A minibinder against a Propionibacteriaceae phosphodiesterase

Our starting design was an 88-residue minibinder that sat with one strand paired against a strand of its target, a phosphodiesterase from Propionibacteriaceae, and a helix lying alongside. Every structure and binding effect you will meet here was computed rather than measured.

The target sequence: MSQSANFNSTLPAELVQEIQTCGFYPSLVAETVEMGLGGREVLDYLVQHEATFAGRELHRHITVLVRTSRLLVICHVDEGEGGRPEALSTVEAVALRSVDSVVVTRALSDPEKLDSLSEAWVSIVWGAARRLDLGPAACEDPTCEADHGYTGVVQPDDITVRMSSQVDGDNTRRLVAFGLRLQGAVG

The starting binder: GFKLRLEVLKIIKPKGRDRFYADILFIQEGIEISTTINLYKNKYGDNIVRPKKPSNILFEHVRRAVPVIKEIVKKNPGNDHPIIAEID

At the centre, binder N47 and V49, on strand 4, made backbone hydrogen bonds with target F53 and A51, while binder R50 formed salt bridges with target E50 and D168. To one side, the binder's first helix covered target F53, L58 and R60. To the other, its sheet and loops met target E119, D158, R162 and V167. Each round made an edit to the best design so far, which we will call the parent.

1. We began with V66M, in the binder's first helix, and in the model it appeared to leave the binder far better at binding the target. Valine had rested against target F53, and methionine did too, while binder F59 lost its contact with target E50. The longer, more flexible side chain plausibly fitted the aromatic ring better. M66 was carried forward.

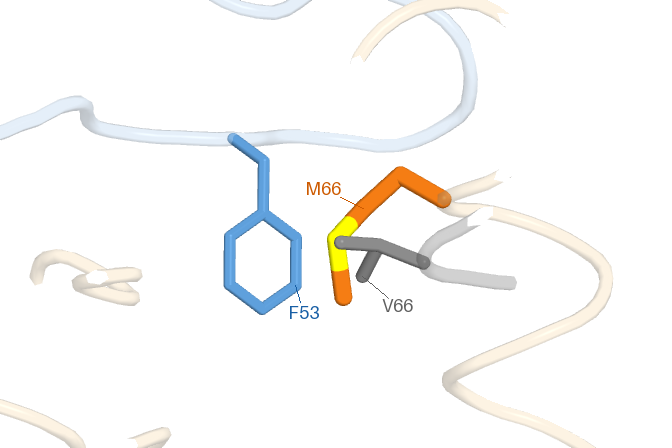
Binder edit V66M beside target F53, with the old side chain in gray, the new one in orange and the target in blue. Dashes in these pictures mark polar contacts in a single prediction; the text follows the consensus of the predictions, so the two can differ.

2. V49N, on strand 4, gave what was predicted to be a far poorer binder than the parent. Valine had paired its backbone with target A51 and laid its side chain against A51 and F53. With asparagine, the binder could not be placed reliably. Asparagine is polar and less suited to strands, so it may have disturbed both the packing and the pairing. V49 stayed.

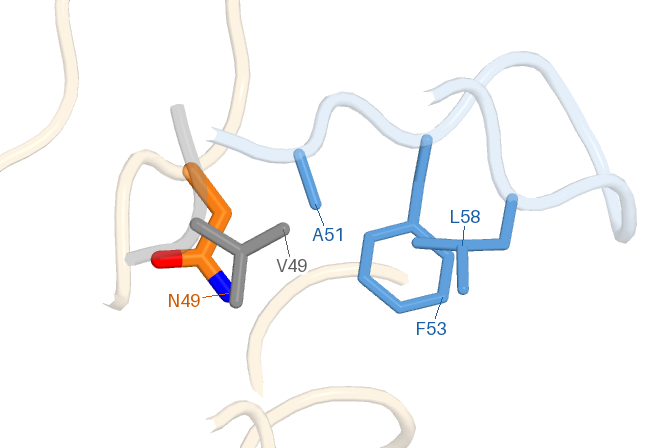
Binder edit V49N with target A51, F53 and L58.

3. Under R63W, in the first helix, the predicted interface became weaker. Arginine had formed a salt bridge with target E79 and a hydrogen bond to the backbone of target L58. Tryptophan still leaned on L58 and bonded to the backbone of target R56, but it had no charge to offer E79. That loss probably mattered, though other contacts also went, including binder Y44's bond to target D158. R63 was kept.

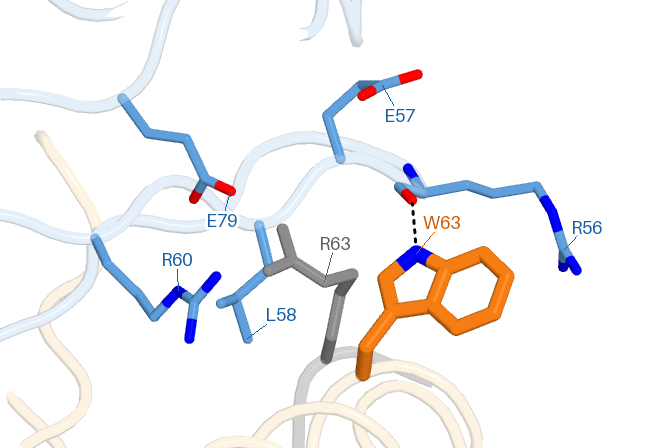
Binder edit R63W among target R56, E57, L58, R60 and E79.

4. Next came K53R, in the loop after strand 4, and this binder was computed to bind more weakly than the parent. Both lysine and arginine only grazed target V167, and the positive charge was preserved. The contacts did not explain the decline, and the edit was dropped.

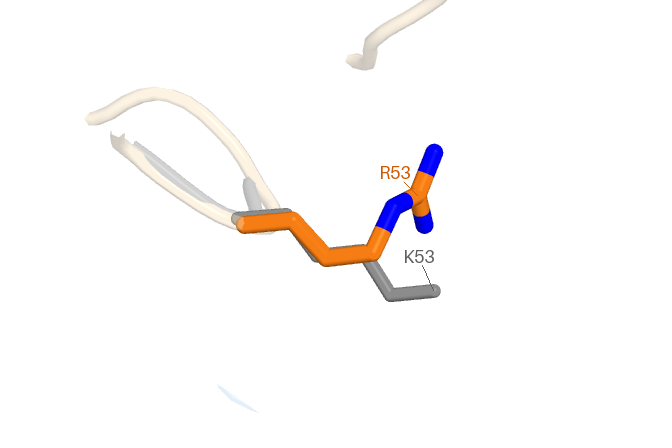
Binder edit K53R, with no target residue near enough to be drawn.

5. K53E reversed the charge at that position, and in the model it left the binder about as good at binding the target as before. Glutamate likewise just brushed target V167. Binder R19 and L39 lost their packing against target R162 and F53, respectively, at no evident cost. A positive charge thus seemed unnecessary here, but with nothing gained, the parent kept K53.

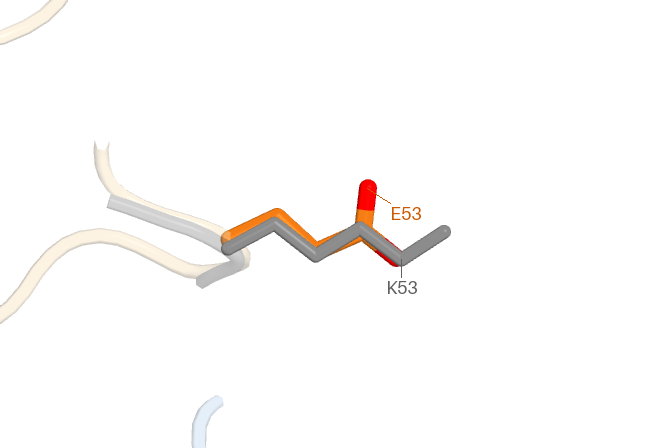
Binder edit K53E, with no target residue within drawing range.

6. K70R, farther along the first helix, produced a binder predicted to be on par with the parent. Lysine had lain against target F53, and arginine did the same. Each has a run of methylene groups behind its charge, which may have served the ring equally well. The parent was unchanged.

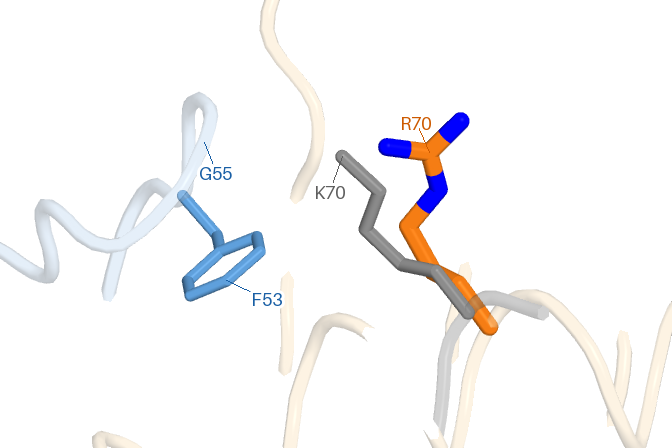
Binder edit K70R near target F53 and G55.

7. With R50V, on strand 4, the modelled interface became much weaker. Consider what arginine had been doing: it lay against target Q48 and E50, hydrogen-bonded to the backbone of H49, and paired its charge with E50 and D168. Valine is too short and nonpolar to replace those polar interactions, a likely cause of the loss, although the variant's position on the target was too uncertain to read new contacts. R50 remained.

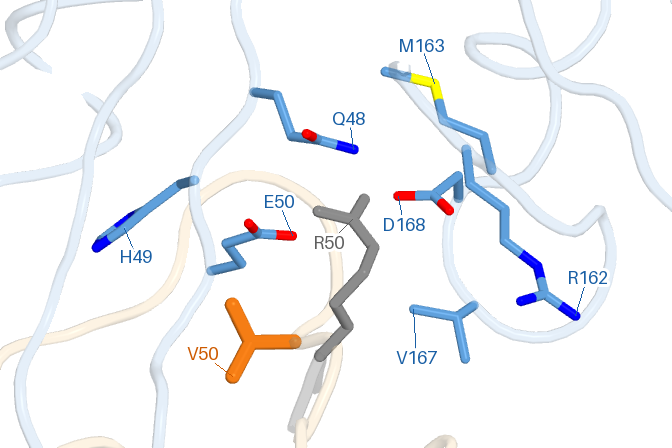
Binder edit R50V, laid onto the parent's pose, with target residues including Q48, H49, E50 and D168.

8. We then came to K52W, in the loop after strand 4, and this binder was predicted to bind far more weakly than the parent. Lysine had sat against target V167, which tryptophan hardly reached. Binder Y44, R50 and N56 also lost polar links to target D158, E50 and G23, respectively. The ring may have been a poor substitute for a slender, charged chain, unsettling the wider interface. The edit was set aside.

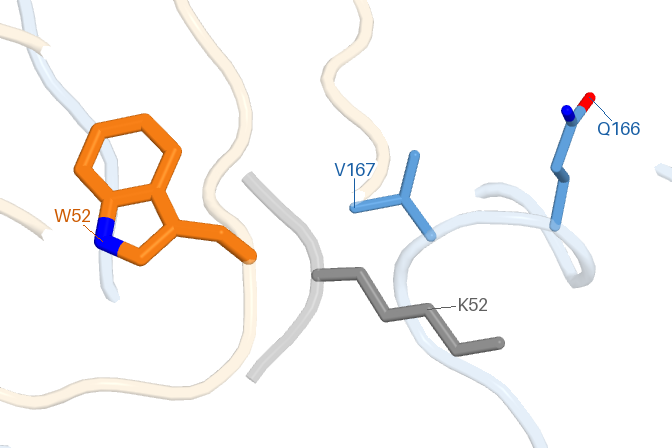
Binder edit K52W beside target Q166 and V167.

9. K52V put a small side chain in the same place, and in the model it left the binder far worse at binding the target. Valine preserved the contact with target V167, so the contacts alone gave no explanation. Excess bulk could not account for both edits here; lysine's charge or flexibility might. K52 stayed.

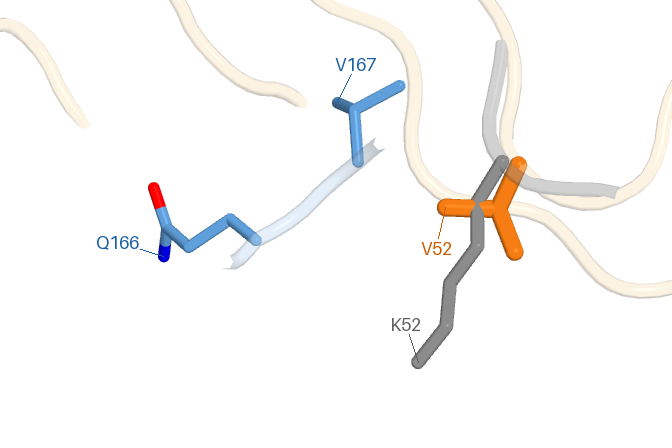
Binder edit K52V with target Q166 and V167.

10. Y44N, in the loop before strand 4, made what the prediction judged a poorer binder than the parent. Tyrosine had hydrogen-bonded to target D158, whereas asparagine found no lasting partner on the target, and binder R50 lost its salt bridge with target E50. Asparagine can donate a hydrogen bond too, but it presumably lacked the reach. Y44 was retained.

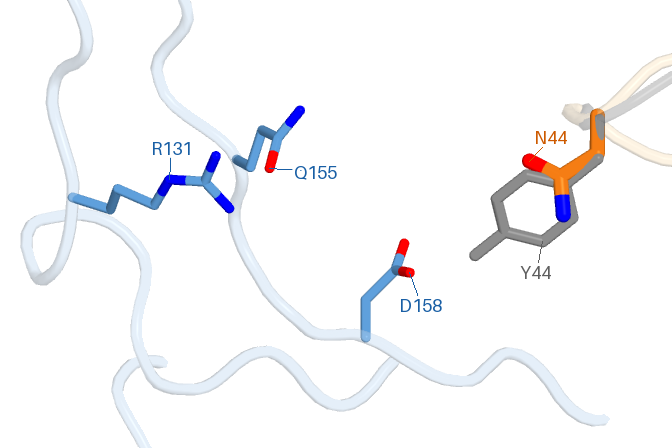
Binder edit Y44N near target R131, Q155 and D158.

11. Under K52Y, the computed interface became weaker. Tyrosine maintained lysine's contact with target V167, while binder R19 and L39 no longer packed against target R162 and F53. The penalty was milder than with tryptophan or valine, yet all three pointed to a preference for a flexible, charged residue in this loop. The parent again kept K52.

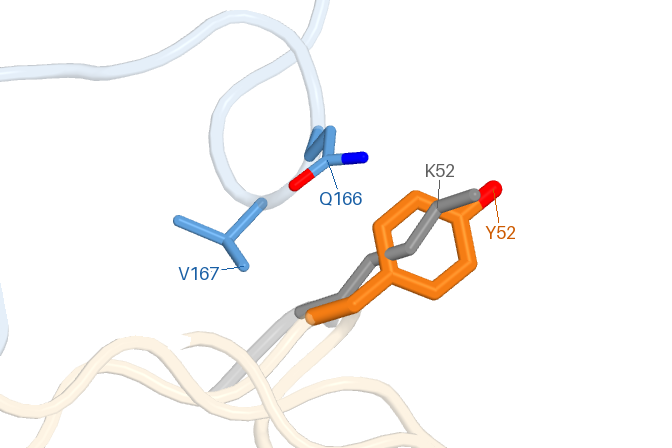
Binder edit K52Y alongside target Q166 and V167.

12. R50H took us back to strand 4, and this binder was expected to bind much more weakly than the parent. The model found no trustworthy placement for it. Histidine is polar, but short and mostly uncharged at neutral pH. Taken with valine, it suggested that the acidic patch of target E50 and D168 called for arginine's length and charge. R50 stayed.

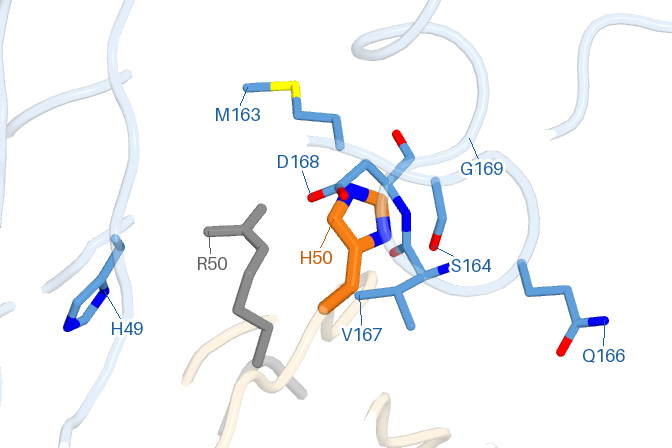
Binder edit R50H, laid onto the parent's pose, with target residues including H49, S164, V167 and D168.

13. N56L, near the start of the first helix, appeared in the model to leave the binder worse at binding the target. Asparagine had hydrogen-bonded to target R60 and the backbone of target G23. Leucine, whose side chain cannot make such bonds, scarcely met either, and binder R63 lost its polar links to target L58 and E79. This site seemed to prefer a polar partner, and N56 was kept.

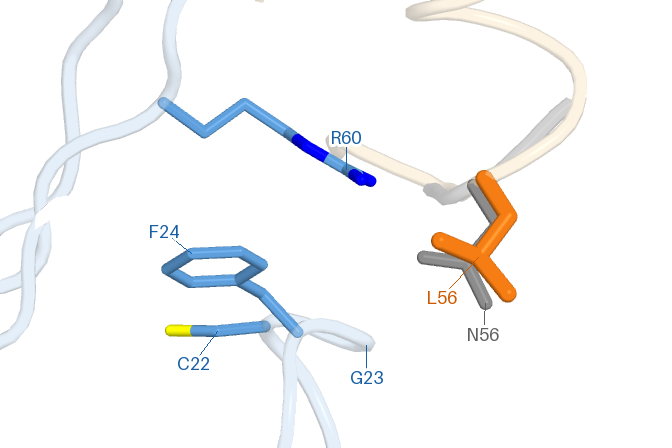
Binder edit N56L among target C22, G23, F24 and R60.

14. R19T, in a binder loop, gave what was predicted to be a better binder than the parent. Arginine had formed a salt bridge with target E119, but had also pressed close to the positive charge of target R162. Threonine made only glancing contact with either, and binder L39 and V49 lost packing against target F53 and A51. Relief from repulsion may have outweighed those losses. T19 joined M66 in the parent.

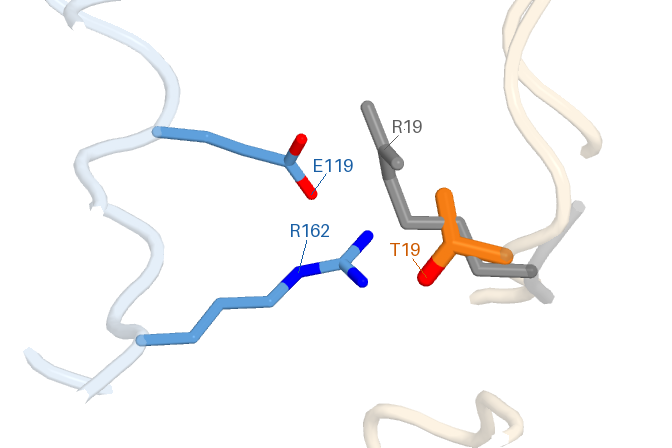
Binder edit R19T beside target E119 and R162.

15. With V62L, in the first helix, the predicted interface became stronger. Curiously, leucine touched target L58 less than valine had. Elsewhere, binder L39 and V49 regained their packing against target F53 and A51, and binder R50 bonded to the backbone of target H49. Binder Y21 lost a hydrogen bond to target S164, and binder T36 and N38 eased off target V167. Leucine may have acted indirectly, settling the binder toward the paired strands. L62 was carried forward.

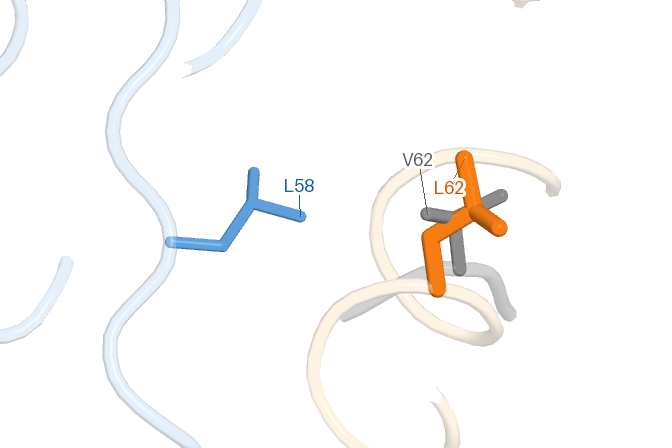
Binder edit V62L next to target L58.

16. We turned to T36V, on strand 3, and this binder was computed to bind about as strongly as the parent. Threonine and valine have similar shapes, and each only skimmed target Q166 and V167. Trading a hydroxyl for a methyl at this fringe apparently mattered little, and T36 stayed.

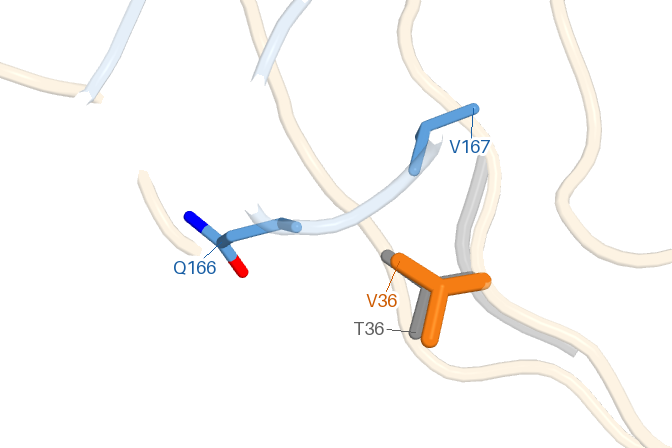
Binder edit T36V near target Q166 and V167.

The best design overall therefore combined V66M, R19T and V62L. It was predicted to bind far better than the start, with a confidently modelled interface.

Its sequence: GFKLRLEVLKIIKPKGRDTFYADILFIQEGIEISTTINLYKNKYGDNIVRPKKPSNILFEHLRRAMPVIKEIVKKNPGNDHPIIAEID

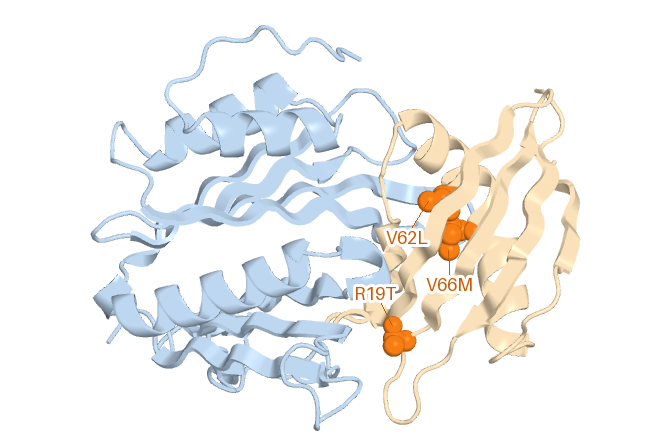
The whole final complex, with the target in pale blue, the binder in pale orange, and the side chains from R19T, V62L and V66M as orange spheres.

So what did this target want from a binder? The predictions favored a paired strand at the centre, with binder N47 and V49 bonded to the backbone of target F53 and A51, and a nonpolar, strand-forming side chain at position 49. On the neighbouring helix they preferred longer nonpolar residues to valine: methionine at binder position 66, against target F53, and leucine at 62, perhaps for how it seated the binder.

Around that core, they favored polar side chains able to reach their partners: binder R50 for target D168 and its surroundings, binder R63 for target E79, binder Y44 for target D158, and binder N56 for target R60. Lysine was preferred at binder position 52, for reasons the contacts left unclear. At binder position 19, small, neutral threonine was favored, and in the final model target E119 had a salt bridge with binder R17 instead.

The predictions tolerated K53E, K70R and T36V, though not K53R. Above all, they argued against a polar residue like asparagine at binder position 49, short or uncharged replacements at 50, aromatic or branched ones at 52, giving up the polar links at 44, 56 and 63, and a positive charge at 19 crowding target R162.